# A nanobody against proteinase inhibitor I13, swap by swap

The starting design is a 116-residue nanobody modelled against proteinase inhibitor I13 from Pentapetalae. It sits across the target's N-terminal helix and the neighbouring loops, using its three CDR loops and part of its framework. All structures and binding effects here are predicted rather than measured, and they may be mistaken.

Target sequence: MASICEQVEQGKTSWPELVGETGECAATTIKNENPLVNTRIILEGTVIPLIYICDRVLIWVNDKGITIQTPTIG

Starting binder sequence: EVQLVESGGGLVQPGRSLTLSCAASGFTISDYIMGWYRQAPGKQRELVAAIRDSGTLYADSVKGRFTISRDNAKNSIYLQMNSLRPEDTALYYCAARAPETNHEYWGQGTQVTVSS

The two are predicted to dock like this:
Amino acid sequence: MASICEQVEQGKTSWPELVGETGECAATTIKNENPLVNTRIILEGTVIPLIYICDRVLIWVNDKGITIQTPTIG
Amino acid sequence: EVQLVESGGGLVQPGRSLTLSCAASGFTISDYIMGWYRQAPGKQRELVAAIRDSGTLYADSVKGRFTISRDNAKNSIYLQMNSLRPEDTALYYCAARAPETNHEYWGQGTQVTVSS
């Protein structure tokens, strides 16, 4: 019935307002706004497995550490 | 082998307090989402409280009365239940979600009954 994954996804799941912020600022904001997720700051172009993880928010940054796409649960 | 073992349930009068414990084995709880869920007869299982490094989350019905905590050294979580009400009567489950996976683990539950 209820699952931890379902509970995480009932919180905020997407942060379009954080594009242009540093990855570190974005990570802090995301954890404050959904306390059940964790973040991973990752450099654009990094190859990662194509799997959905319900408590993970990837923060894609450029070589200056600036968030370049909407952080979203996945 | 992963195990979650709840304890501390019982029969208590309204307005009293109870502390539930959940001891985890087979994994280290520090990176996990740990939580307490409850299920009353004829109702769906619902979240009570959850905890990870980034914070805690409580159901609206228990805010201000219940407190989740964890002790990484004992690999355990706790639920302090204050000001208990008859509607808190339920089977309480400990639950865990591993980081960066879709695996969830559940205990067998401990019964809490709040009755005059």

Numbering runs sequentially along each chain and follows no antibody scheme.

Target I4, in the helix, lies among binder I33, Y37, A95, R97 and E104, while target L36, in a loop, meets binder I33, A50, R52 and L57. Binder R52 and R97 form salt bridges with target D55, and binder E100 forms one with target R56. Binder Y37, R52, S54, N102 and E104 hydrogen-bond to the target's backbone.

Each mutant makes one swap in the template, meaning the best design so far, and is compared with it.

## 1. T56L

The predicted effect of T56L, in CDR2, is positive. Threonine only grazes target P35, and leucine does the same, while binder R52 and S54 lose their packing against that proline. The contacts do not explain the gain. This mutant becomes the template.

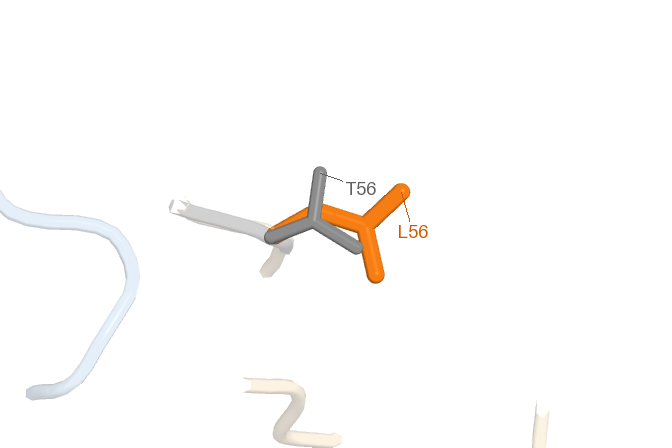
T56L, with no target residue near enough to draw; in the close-ups, old side chains are gray, new ones orange and target residues blue. In every panel, a dashed line is a polar contact in that particular model; only those that persist from model to model count as bonds in the text.

## 2. I51F

I51F, in CDR2, is predicted to be very harmful. Binder I51 has no steady contact with the target, yet the mutant has no reliable bound pose. The larger ring may disturb the support for its neighbours, binder A50 and R52, which do touch the target. The template keeps isoleucine.

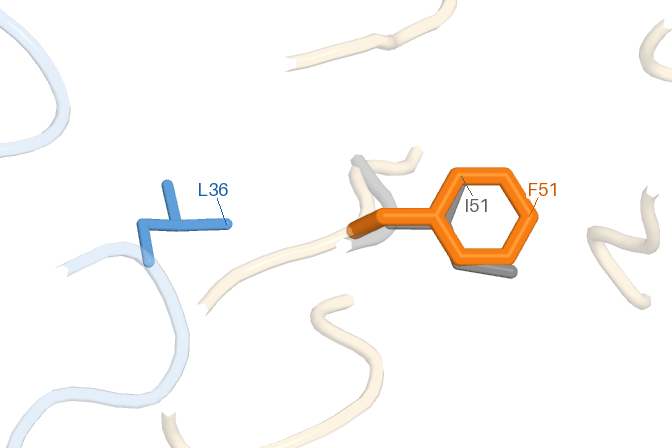
I51F laid onto the template's pose, with target L36.

## 3. A50G

Predicted binding is sharply reduced by the CDR2 swap A50G. Alanine rests its methyl group against target L36, and with glycine the binder cannot be placed with confidence. Glycine removes that nonpolar contact and makes the backbone more flexible, either of which could account for the loss. A50 stays.

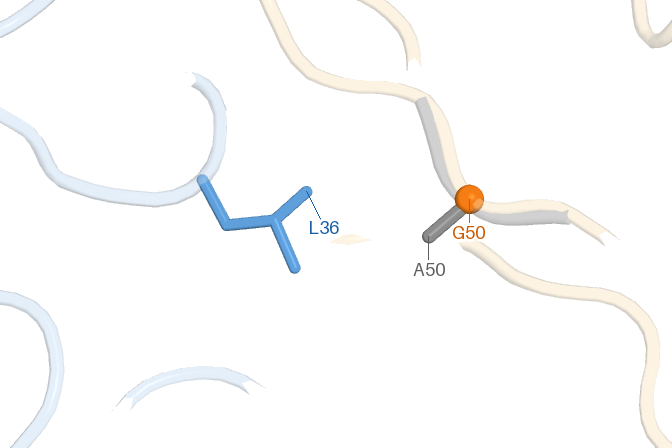
A50G laid onto the template's pose, beside target L36.

## 4. L57S

L57S, also in CDR2, is predicted to destabilize the complex greatly. Leucine lies against target Q7 and L36, spanning the helix and the loop, whereas the serine mutant has no dependable pose. A short polar side chain probably cannot cover the same surface. The swap is dropped.

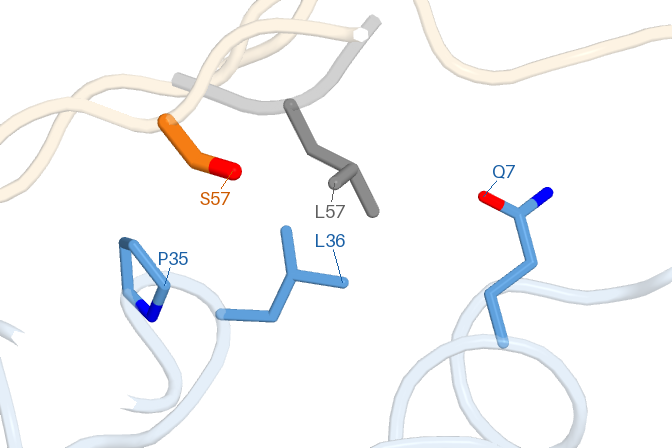
L57S with target Q7, P35 and L36.

## 5. N102M

In CDR3, N102M is predicted to be strongly deleterious. Asparagine hydrogen-bonds to the backbone of target Y52; with methionine, the binder's placement becomes uncertain. Exposed backbone offers polar groups, and a long nonpolar side chain is plausibly a poor partner for them. The template is unchanged.

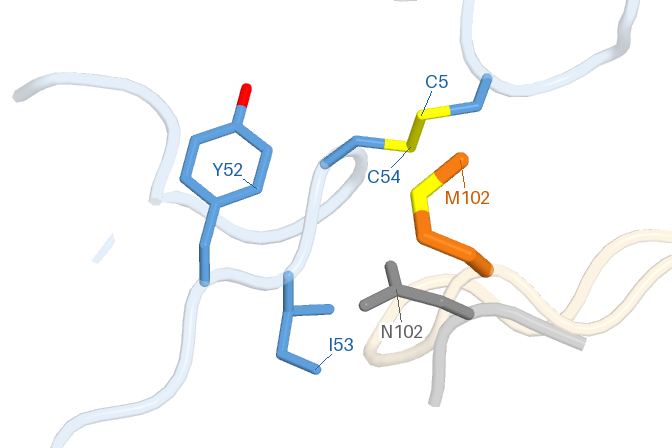
N102M laid onto the template's pose, with target C5, Y52, I53 and C54.

## 6. E100L

For E100L, in CDR3, the predicted effect is negative. Glutamate's salt bridge to target R56 gives way to a light touch on target I53. Binder Y37 and N102 gain hydrogen bonds to the backbone of target I4 and C54, respectively, but these apparently do not make up for the lost charge pair. E100 is retained.

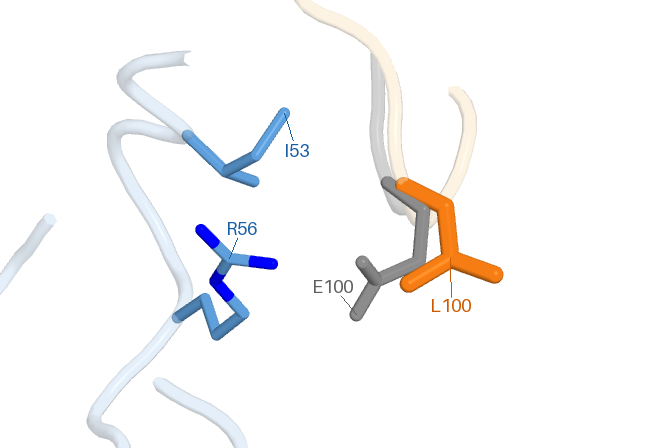
E100L with target I53 and R56.

## 7. E100R

Reversing the charge with E100R reduces predicted binding. The salt bridge to target R56 disappears, and arginine merely brushes target I51 and I53. Binder Y37 and N102 gain the same hydrogen bonds as in the leucine mutant, and N102 also meets target C5. A positive charge seems ill suited to a site beside a target arginine, and added contacts need not mean a better design. The template stands.

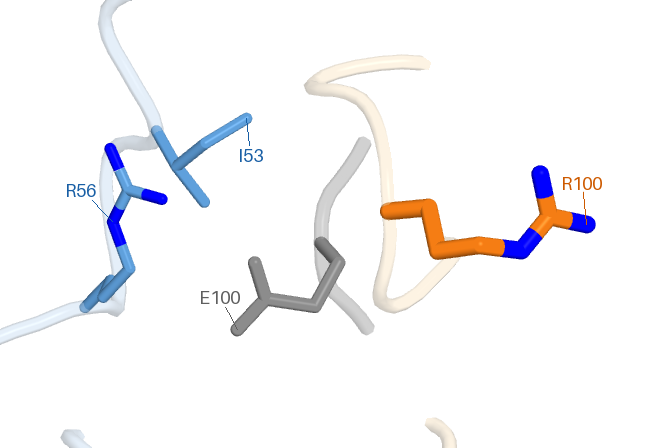
E100R with target I53 and R56.

## 8. G55W

G55W, in CDR2, has a strongly negative predicted effect. Glycine sits at the edge of contact with target P35, and the tryptophan mutant yields no convincing pose. There may be no room for an indole ring beside this target loop, or CDR2 may need backbone angles that glycine adopts easily. Glycine stays.

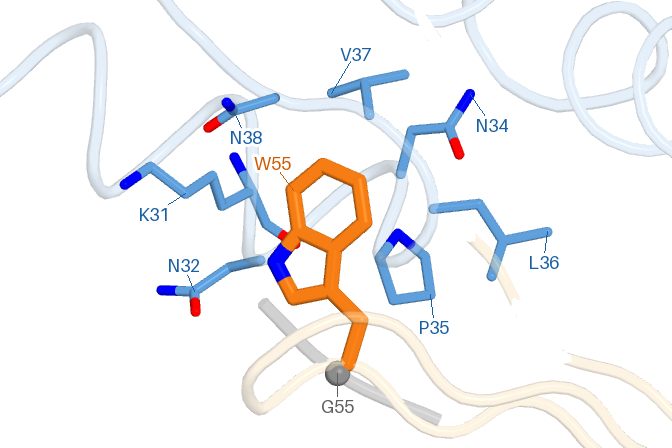
G55W laid onto the template's pose, with target K31, N32 and N34 through N38.

## 9. S54E

The CDR2 swap S54E is predicted to be harmful. Serine lies against target K31 and hydrogen-bonds to the backbone of target P35 and V37. Glutamate only skims target N32, and the pose shifts. Binder I33 loses target I4 and D55, binder Y37 trades target A2 for packing and a hydrogen bond with target Q7, and binder R52 comes near the like charge of target K31.

An acid near a lysine looks attractive on paper, but the site appears to suit a small hydrogen-bond donor. The template keeps serine.

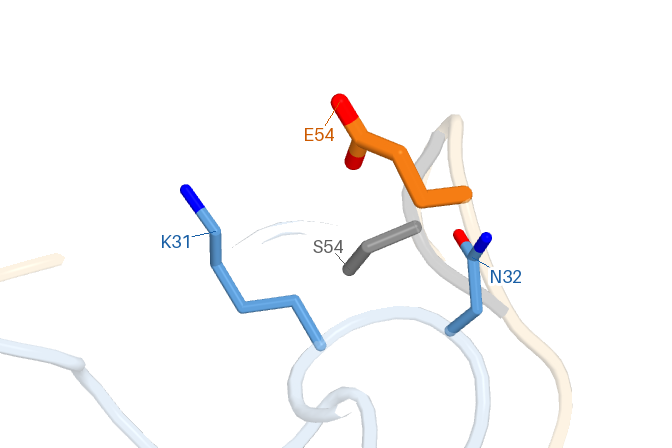
S54E with target K31 and N32, the old binder laid onto the new pose.

## 10. N102D

Predicted binding is greatly reduced with N102D, in CDR3. The template's amide bonds to the backbone of target Y52, while the mutant has no trustworthy pose. Aspartate has nearly the same shape, but it is charged and its side chain normally cannot donate a hydrogen bond. Together with the methionine mutant, this suggests a need for a neutral donor. N102 remains.

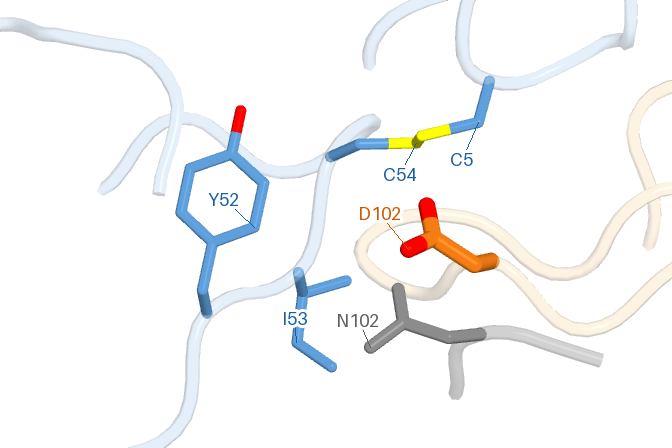
N102D laid onto the template's pose, with target C5, Y52, I53 and C54.

## 11. R97D

R97D, in CDR3, is predicted to be highly deleterious. Arginine runs along target I4, C54 and D55 and pairs with the charge of D55. With aspartate, no bound arrangement is credible. The short acid probably covers little of this surface and puts a negative charge next to the target's own. The swap is not kept.

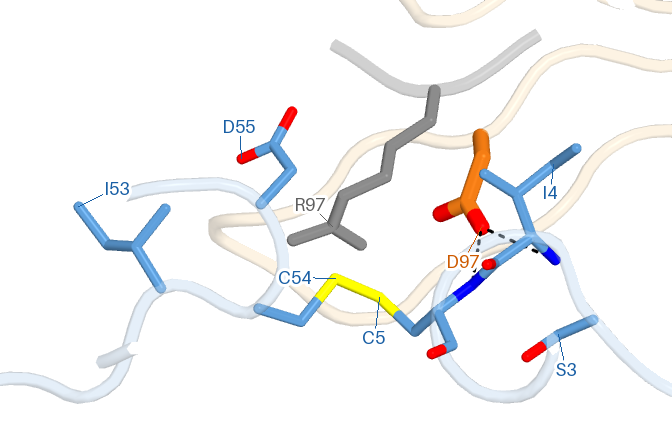
R97D with target S3, I4, C5, I53, C54 and D55.

## 12. A98N

A98N, in CDR3, is predicted to destabilize the complex severely. Alanine makes only glancing contact with target D55, yet the asparagine mutant cannot be placed reliably. So slight a contact does little to explain so large an effect, although the bigger, polar side chain might alter the shape of the loop. The template keeps alanine.

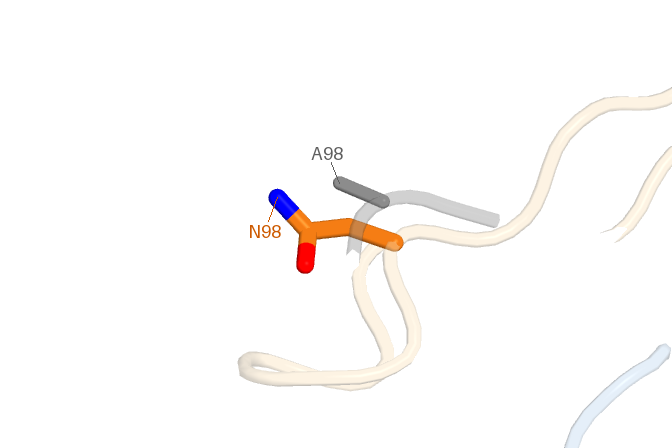
A98N laid onto the template's pose, with no target residue near enough to draw.

## 13. R52F

The predicted effect of R52F, in CDR2, is strongly negative. Arginine contacts target L36 and V37, hydrogen-bonds to the L36 backbone and forms a salt bridge with target D55. The mutant's pose is unresolved. Phenylalanine offers bulk but neither polar interaction, which is a likely reason for the loss. Binder R52 stays.

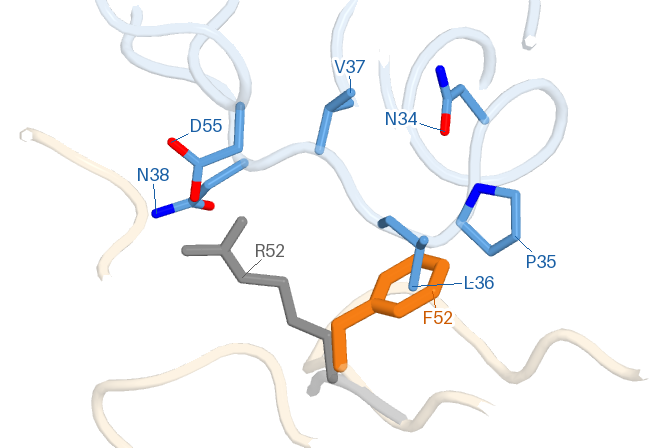
R52F laid onto the template's pose, with target N34 through N38 and D55.

## 14. I33H

With I33H, in CDR1, predicted binding is much reduced. Isoleucine touches target I4, L36 and D55, linking three separate stretches of the target chain, and histidine leaves the pose in doubt. A flat, polar ring is probably a poor substitute for a branched hydrocarbon between two nonpolar target side chains. I33 is retained.

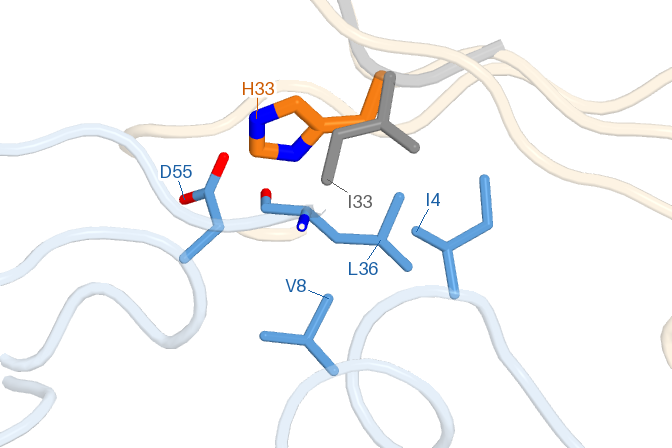
I33H laid onto the template's pose, with target I4, V8, L36 and D55.

## 15. E100W

The CDR3 swap E100W is predicted to be deleterious. The salt bridge with target R56 is lost, and tryptophan, for all its size, hardly reaches target I53. Leucine, arginine and tryptophan all fall short of glutamate here, which suggests that negative charge matters more than bulk. The template is unchanged.

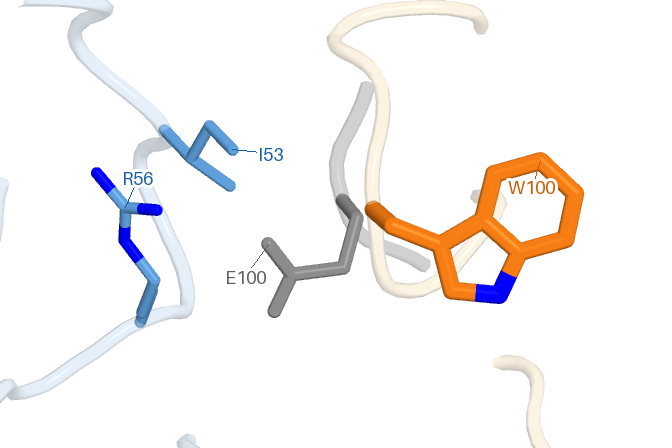
E100W with target I53 and R56.

## 16. R97L

R97L, in CDR3, is predicted to be beneficial. Leucine keeps arginine's packing against target I4 and D55, exchanges target C54 for C5, and gives up the salt bridge. Nearby, binder E100 gains a hydrogen bond from its backbone to target D55 and settles against target R56, while binder N102 bonds to the backbone of target C54. Binder I33 loses its contact with D55.

The salt bridge at this position therefore looks dispensable, perhaps because binder R52 already pairs with the same aspartate. Set beside R97D, the result suggests that nonpolar coverage around target I4 counts for more. This mutant becomes the template, carrying T56L and R97L.

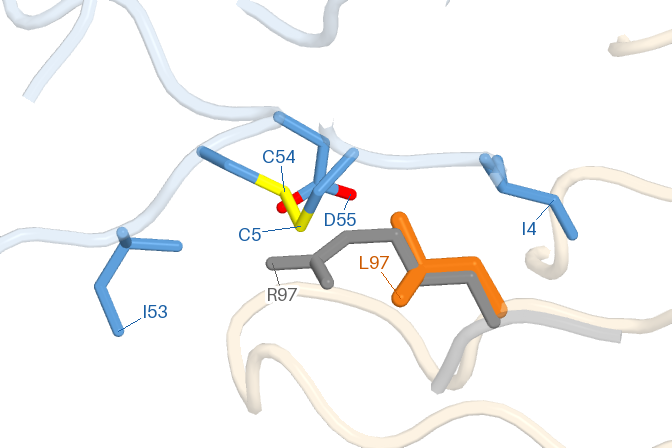
R97L with target I4, C5, I53, C54 and D55.

## 17. L97G

L97G, at the same CDR3 position, is predicted to be very harmful. Leucine covers target I4, C5 and D55, and with glycine no dependable pose emerges. The benefit of R97L thus seems to require more than removing arginine. Both arginine and leucine supply hydrocarbon to fill this space, which aspartate and glycine largely lack. L97 stays.

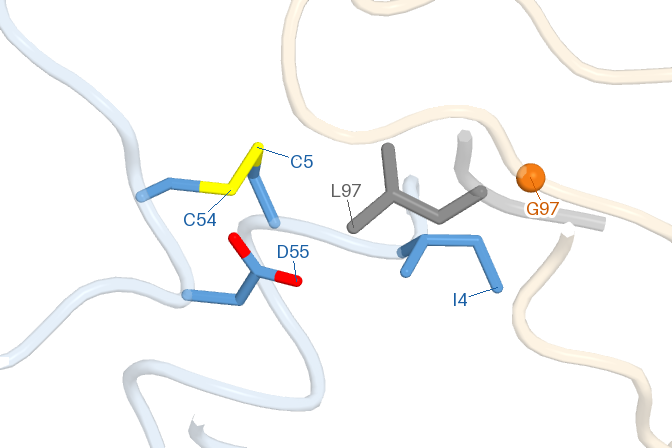
L97G with target I4, C5, C54 and D55.

## 18. H103K

With H103K, in CDR3, predicted binding is improved. Neither histidine nor lysine makes a lasting contact with the target, and binder L97 loses its packing against target C5. The contacts offer no explanation, though an indirect effect on the loop is possible. The swap joins the template.

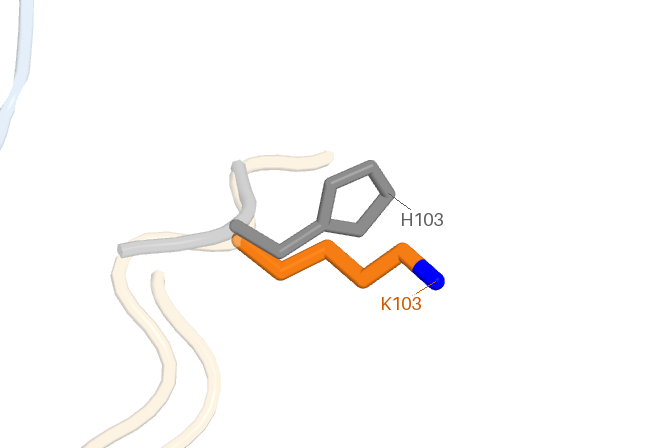
H103K, with no target residue near enough to draw.

## The final design

The best design overall carries T56L, R97L and H103K. Its predicted binding is greatly improved over the start, and its interface is modelled with confidence.

Final binder sequence: EVQLVESGGGLVQPGRSLTLSCAASGFTISDYIMGWYRQAPGKQRELVAAIRDSGLLYADSVKGRFTISRDNAKNSIYLQMNSLRPEDTALYYCAALAPETNKEYWGQGTQVTVSS

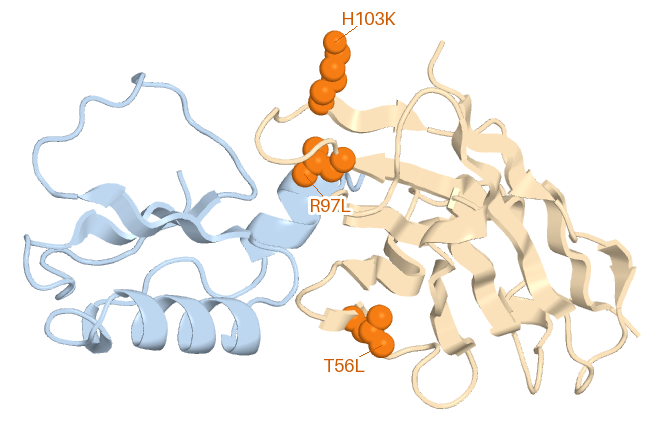
The whole final complex, with the target in pale blue, the binder in pale orange and the side chains from T56L, R97L and H103K as orange spheres.

## What this target wants from a binder

The predictions favor nonpolar cover over target I4 and L36. Binder I33 touches both, A50 fits against L36, and position 97 lies on I4, where leucine does better than arginine and far better than glycine. Binder position 57, against target Q7, also prefers leucine to serine. Binder Y37, A95 and E104 complete the surroundings of I4, with Y37 and E104 bonding to the target's N-terminal backbone, but no mutant tests them.

Around this core, the predictions favor specific polar partners. Binder position 52 suits an arginine that reaches both target D55 and the L36 backbone. Positions 54 and 102 suit small neutral donors, serine and asparagine, facing the backbone of the target's loops. Position 100 suits an acid near the target's arginines: its salt bridge is with R56 at the start and with R40 in the final model. Binder L56 and K103 are favored too, for reasons the contacts leave open.

The swaps to avoid are those that strip hydrocarbon from the core or make it more polar, put an acid at binder position 54, 97 or 102, or replace the polar groups at 52, 100 or 102 with nonpolar bulk. The predictions also argue against enlarging binder I51, G55 or A98, which touch the target little or not at all but may help the loops hold their shape.